# A nanobody interface with a TPM domain-containing protein

The starting design was a 121-residue nanobody that lay across a strand and the flanking helices of its target, a TPM domain-containing protein from Bdellovibrionota.

Target sequence: MRSPKVEGASEEHEPTPILRALRFVAKKSTGEVRVHVSRDRFEKDPMGTALRLFEEFGMTRTTDRNAVLVYLNRATRRFAVIADEGVHRAVGQKYWDGLAANFSEDLRGTHFENAIALLVFSVGTTLAKKFPRD

Starting nanobody: QVQLVESGGGLVQAGGSLRLSCAASGRIVRGFSMGWFRQAPGKEREFVAVVYSSDGSTDYAHSVKGRFTISRDNAKNTVYLQMNSLKPEDTAVYYCAVMGLFSPRSTEPYWGQGTQVTVSS

The structures and binding effects described here were all computed, and are plausible estimates rather than measurements. Residues are numbered sequentially along each chain, not by an antibody convention.

The nanobody's CDR3 loop ran along the strand, with G100 and F102 hydrogen bonded, backbone to backbone, to target A83 and V81. Binder L101 and the CDR1 residue F32 covered a hydrophobic patch of target M47, L51, F54 and I82. CDR2 made largely polar contacts with target E85 and R89.

## The target strand and its surroundings

Step 1 combined F32N in CDR1 with P104F in CDR3. This variant, set against the starting design, was a weaker predicted binder. F32 had rested against target L51 and F54, and P104 against target F79, but the variant could not be placed reliably. Putting a polar asparagine on a hydrophobic patch may have been costly, though the bulk added at 104 could also have been responsible.

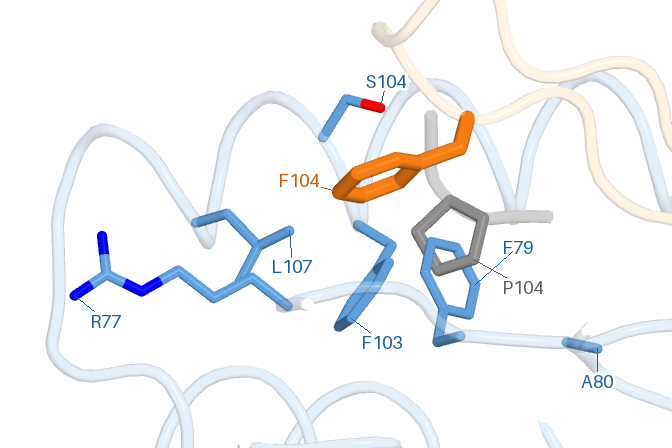
P104F near target F79, A80 and F103, with the old side chain in gray, the new one in orange and target residues in blue. Dashes in these pictures mark polar contacts in a single prediction; the description keeps to bonds found in a majority of the models.

Step 2 paired G31R in CDR1 with P104S. The binder bearing them was predicted to engage the target more tightly than the starting design did, and both were carried forward. R31 kept the backbone hydrogen bond to target R65, and S104 still touched target F79. Elsewhere, binder F32 reached target I82, while binder I28 lost target R52. These contacts did not reveal which substitution helped.

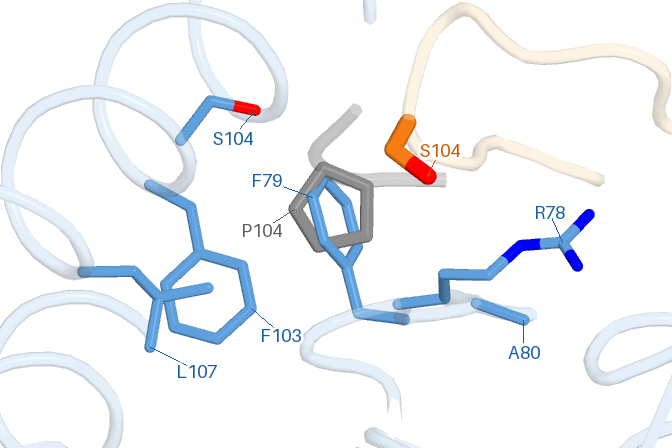
P104S beside target R78, F79 and A80.

Step 3 introduced F102D in CDR3. Against the best design so far, it likely lost on predicted binding, by a wide margin. The phenylalanine had lain against target V81 and W96, and with aspartate no dependable pose emerged. Burying a charge among these nonpolar groups would presumably mean shedding water with little in return.

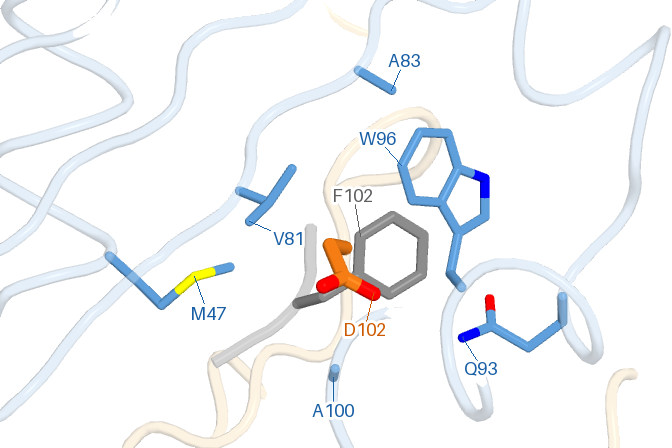
F102D among target V81, W96 and A100.

Step 4 made M99T and L101V in CDR3. The resulting binder was a predicted hit comparable to the best design so far, and was not retained. T99 touched target H88 as methionine had. V101 kept target M47 and I82 but lost L51, while binder F102 gained target F79, L99 and A100. Those gains may have offset the shorter side chains.

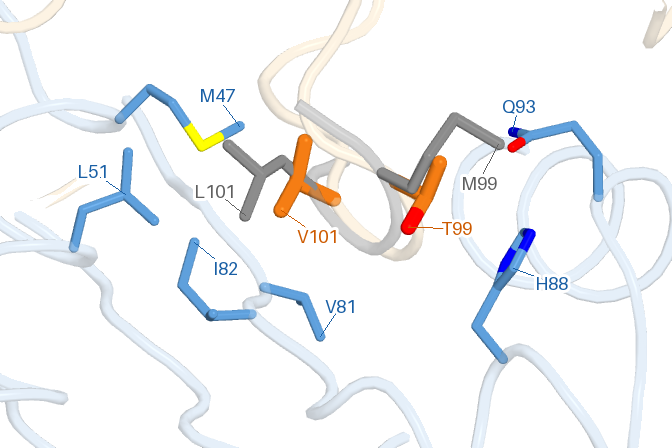
L101V and M99T with target M47, L51, I82 and H88.

Step 5 tested S54D in CDR2. This variant, set against the best design so far, was computed to be a weaker binder. Serine had hydrogen bonded to target E85 through both backbone and side chain. The variant's placement was uncertain, but repulsion between the new aspartate and that glutamate was a plausible cause.

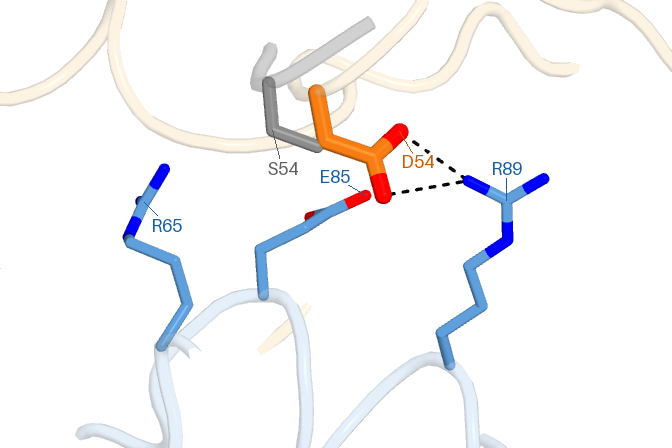
S54D near target R65, E85 and R89.

Step 6 made F102I. The binder bearing it was expected to engage the target more tightly than the best design so far, and took its place. Isoleucine preserved the backbone pairing with target V81 and the contacts with target V81 and W96. The unchanged partners left the gain unexplained, although a compact, branched hydrophobe may have fitted this site better than a ring.

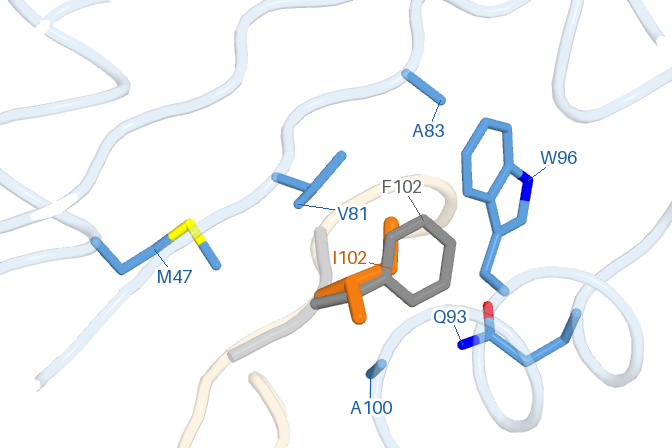
F102I among target V81, A83 and W96.

## The margins around target F79, R65 and E85

Step 7 combined S54M with S104V. Against the best design so far, the pair likely lost on modelled binding. M54 gave up the side-chain hydrogen bond to target E85, kept the backbone one, and lay against target R65 and E85. S104, which by then touched target R78 and hydrogen bonded to the target F79 backbone, became a valine that only rested on F79. Binder V2 gained target L51, but the polar contacts lost at 104 may have mattered more.

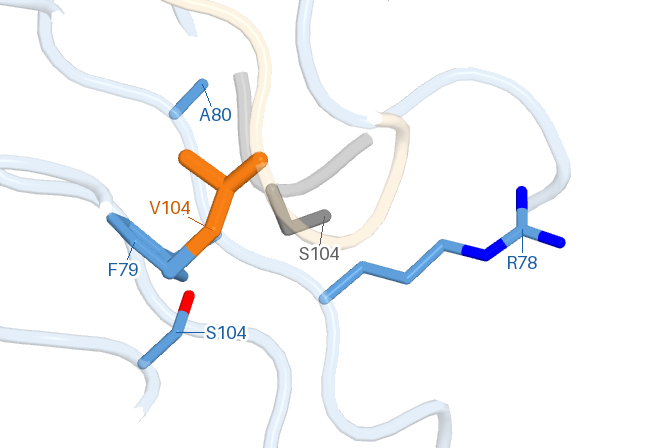
S104V beside target R78, F79 and A80.

Step 8 introduced R31E with S103Y in CDR3. This binder was a weaker predicted hit than the best design so far. E31 kept the backbone bond to target R65 and touched target T60. S103 had only grazed the target, whereas tyrosine leaned on target M47, and binder Q1 and V2 reached target D45 and L51. The added contacts did not explain the decline, which could have come from either the charge reversal or the larger ring.

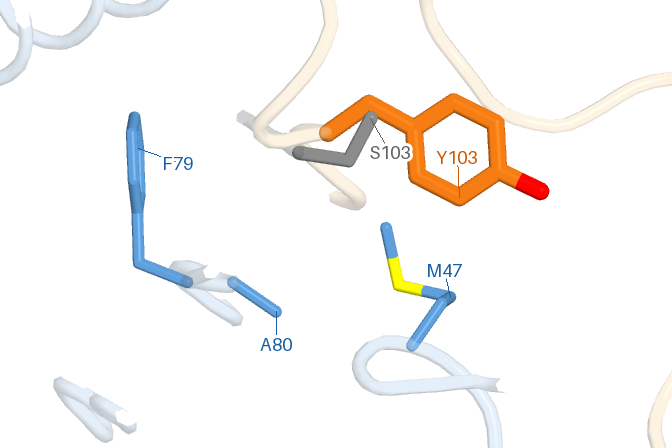
S103Y near target M47, F79 and A80.

Step 9 paired S33K in CDR1 with Y52F in CDR2. The variant, set against the best design so far, was predicted to be a far weaker binder. S33 had hydrogen bonded to target E85, which lysine scarcely reached despite its complementary charge. F52 retained the tyrosine's contacts with target E85 and R89. Target H88 lost binder M99 and gained a backbone bond from binder G100. Lysine may have been too long for this position, though its effect was not separated from that of the missing tyrosine hydroxyl.

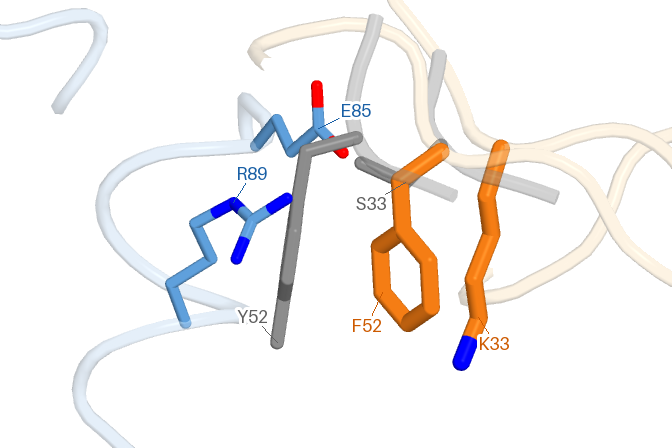
Y52F and S33K with target E85 and R89.

Step 10 combined S54M with S104D. The binder bearing them engaged the target more tightly, as modelled, than the best design so far did, and both were kept. M54 again lay against target R65 and E85; that glutamate gained a backbone bond from binder S33 and lost a side-chain bond from binder S53. D104 retained a hydrogen bond to the target F79 backbone and added a salt bridge with target R78. This variant differed from that of step 7 only at 104, so aspartate was favored over valine there, probably for its charge pairing and hydrogen bonding. The methionine's own contribution remained unresolved.

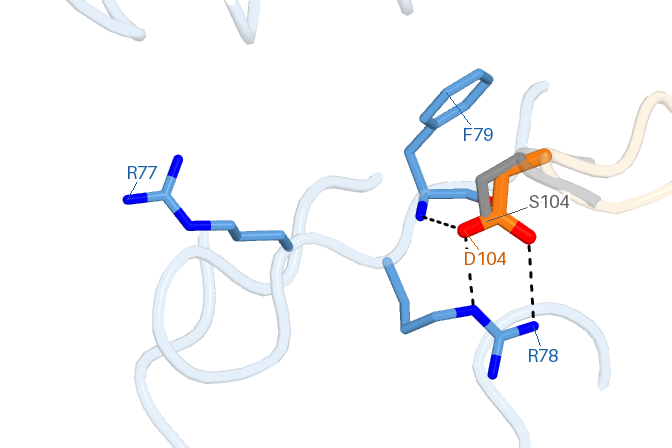
S104D beside target R77, R78 and F79.

Step 11 made R31Y and S33A in CDR1. Against the best design so far, they likely won on predicted binding, and were carried forward. Y31 lost the arginine's hydrogen bond to target T60 but still rested against it, and kept the backbone bond to target R65. A33 retained the backbone bond to target E85, with less contact otherwise. No new interaction accounted for the gain, but the serine hydroxyl appeared dispensable.

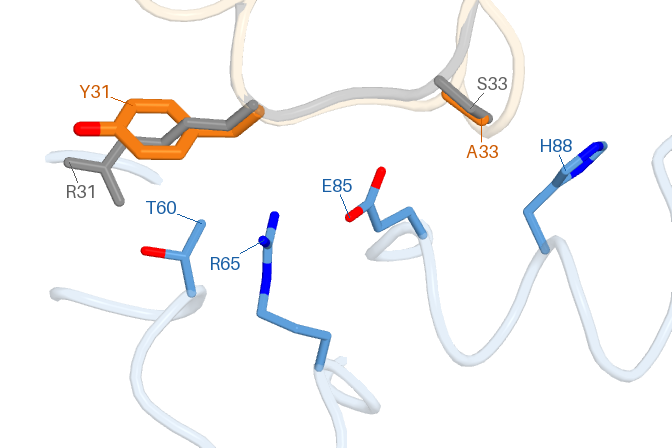
R31Y and S33A with target T60, R65 and E85.

## The hydrophobic surfaces on either side of the strand

Step 12 combined L101V with T107V in CDR3. This binder was a much weaker predicted hit than the best design so far. V101 still touched target M47, L51 and I82, but both substituted positions lost backbone bonds to target Q93. V107 stayed against target D97 while losing the threonine's hydrogen bond to it and the contact with target W96. Binder V2 and S103 gained target L51 and M47. Since L101V had been tolerated in step 4, suspicion fell on removal of the threonine hydroxyl, although the surrounding sequence differed.

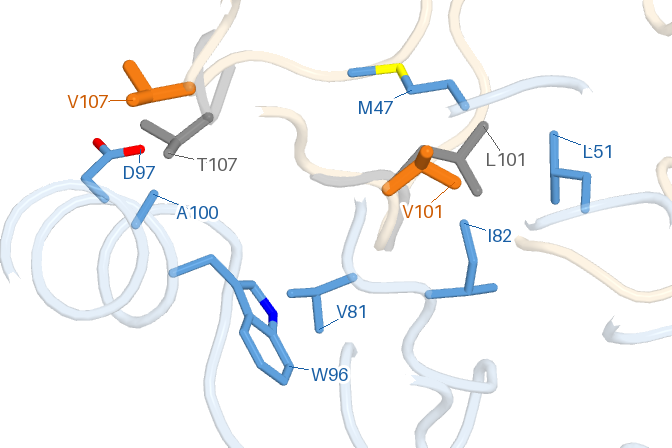
L101V and T107V with target M47, L51, I82, W96 and D97.

Step 13 paired F32I with S103A. This variant, set against the best design so far, was computed to be a far weaker binder, and had no trustworthy pose. F32 had spanned target L51, F54 and I82, whereas S103 only brushed target M47, F79 and A80. Loss of the aromatic ring was therefore the likelier cause, consistent with step 1, though neither step changed F32 alone.

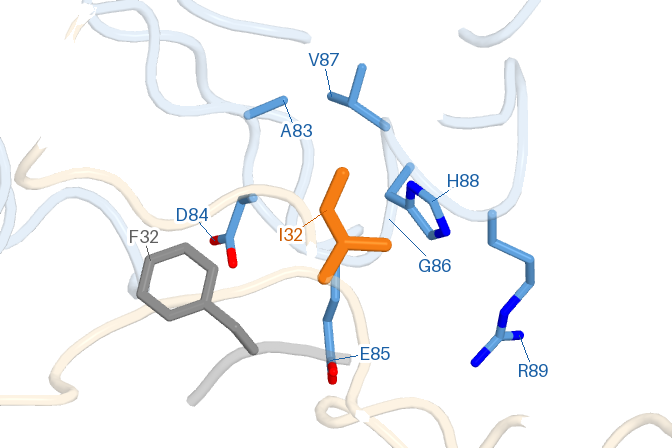
F32I, with the variant laid onto the earlier design's pose, shown with target A83, E85, H88 and R89.

Step 14 introduced G100V and L101F. The binder bearing them was predicted to engage the target far less tightly than the best design so far did. V100 kept the backbone pairing with target A83 and pressed against target A83, H88 and W96. F101 met the same hydrophobic partners as leucine, and binder R27 gained a salt bridge with target E55. Both substituted positions, however, lost their backbone bonds to target Q93, suggesting that added bulk had disturbed the seating of the loop.

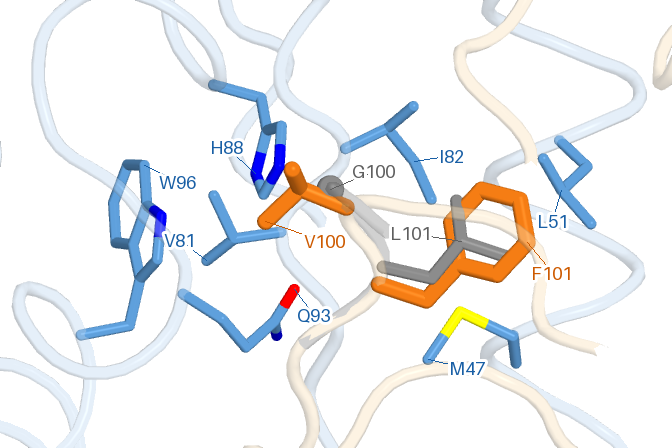
G100V and L101F among target M47, L51, I82, H88, Q93 and W96.

Step 15 made the reversion I102F. Against the best design so far, it likely lost on computed binding. Both residues paired with the target V81 backbone and touched target V81 and W96, so the contacts again offered no explanation. The result agreed with step 6, showing that the preference for isoleucine had survived the intervening substitutions.

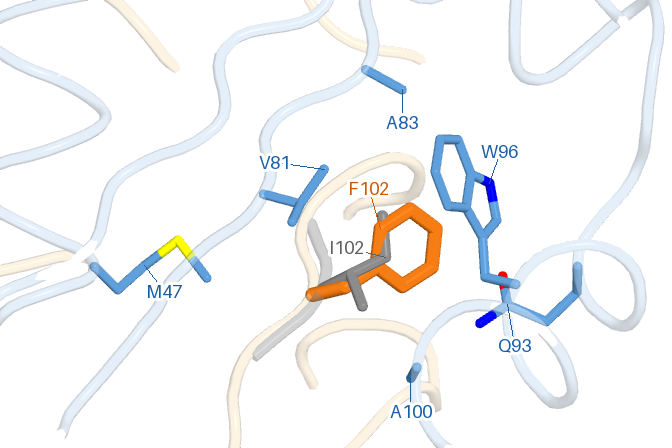
I102F among target V81, W96 and A100.

Step 16 combined S53G in CDR2 with G100A. This binder was a far weaker predicted hit than the best design so far. G53 kept the backbone bond to target E85, and binder Q1 and V2 gained target D45 and L51. Like valine before it, A100 stayed paired with target A83 and touched target H88 and W96, but lost the bond to target Q93. Even a methyl group may have been too much here, although greater flexibility at 53 could have contributed.

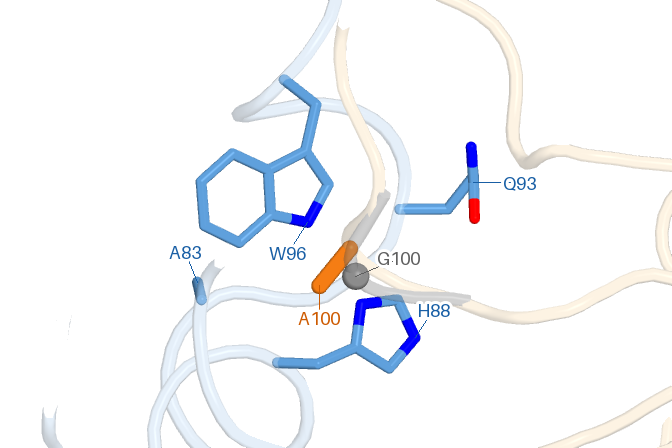
G100A near target A83, H88, Q93 and W96.

## The interface as a whole

The best design overall came from step 11 and differed from the start by G31Y, S33A, S54M, F102I and P104D. Its predicted binding was far better than that of the starting design, and its interface was modelled with confidence.

Final nanobody: QVQLVESGGGLVQAGGSLRLSCAASGRIVRYFAMGWFRQAPGKEREFVAVVYSMDGSTDYAHSVKGRFTISRDNAKNTVYLQMNSLKPEDTAVYYCAVMGLISDRSTEPYWGQGTQVTVSS

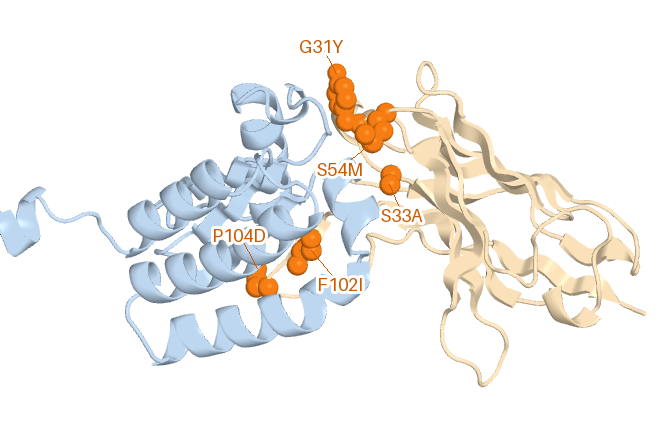
The final complex, with the target in pale blue, the binder in pale orange and side chains that differ from the start as orange spheres.

The predictions favored a CDR3 seated closely along the target strand, with backbone bonds to target F79, V81 and A83 and to Q93 on the adjoining helix. In the binder, this meant glycine at 100, an aliphatic residue such as leucine at 101, and isoleucine over phenylalanine at 102. Aspartate at 104 complemented target R78, and threonine at 107 bonded to target D97. Outside CDR3, the favored binder had an aromatic F32 on the hydrophobic patch, tyrosine at 31 together with a small residue at 33, and a CDR2 that held target E85 through its backbone and target R89 through D55 and S57.

The predictions disfavored aspartate at binder positions 54 and, especially, 102. Paired substitutions argued, less directly, against any side chain at 100, lysine at 33, loss of the ring at 32, and valine in place of the polar residues at 104 and 107. Extra contacts from larger side chains were no assurance of better predicted binding, particularly when backbone hydrogen bonds were lost in exchange.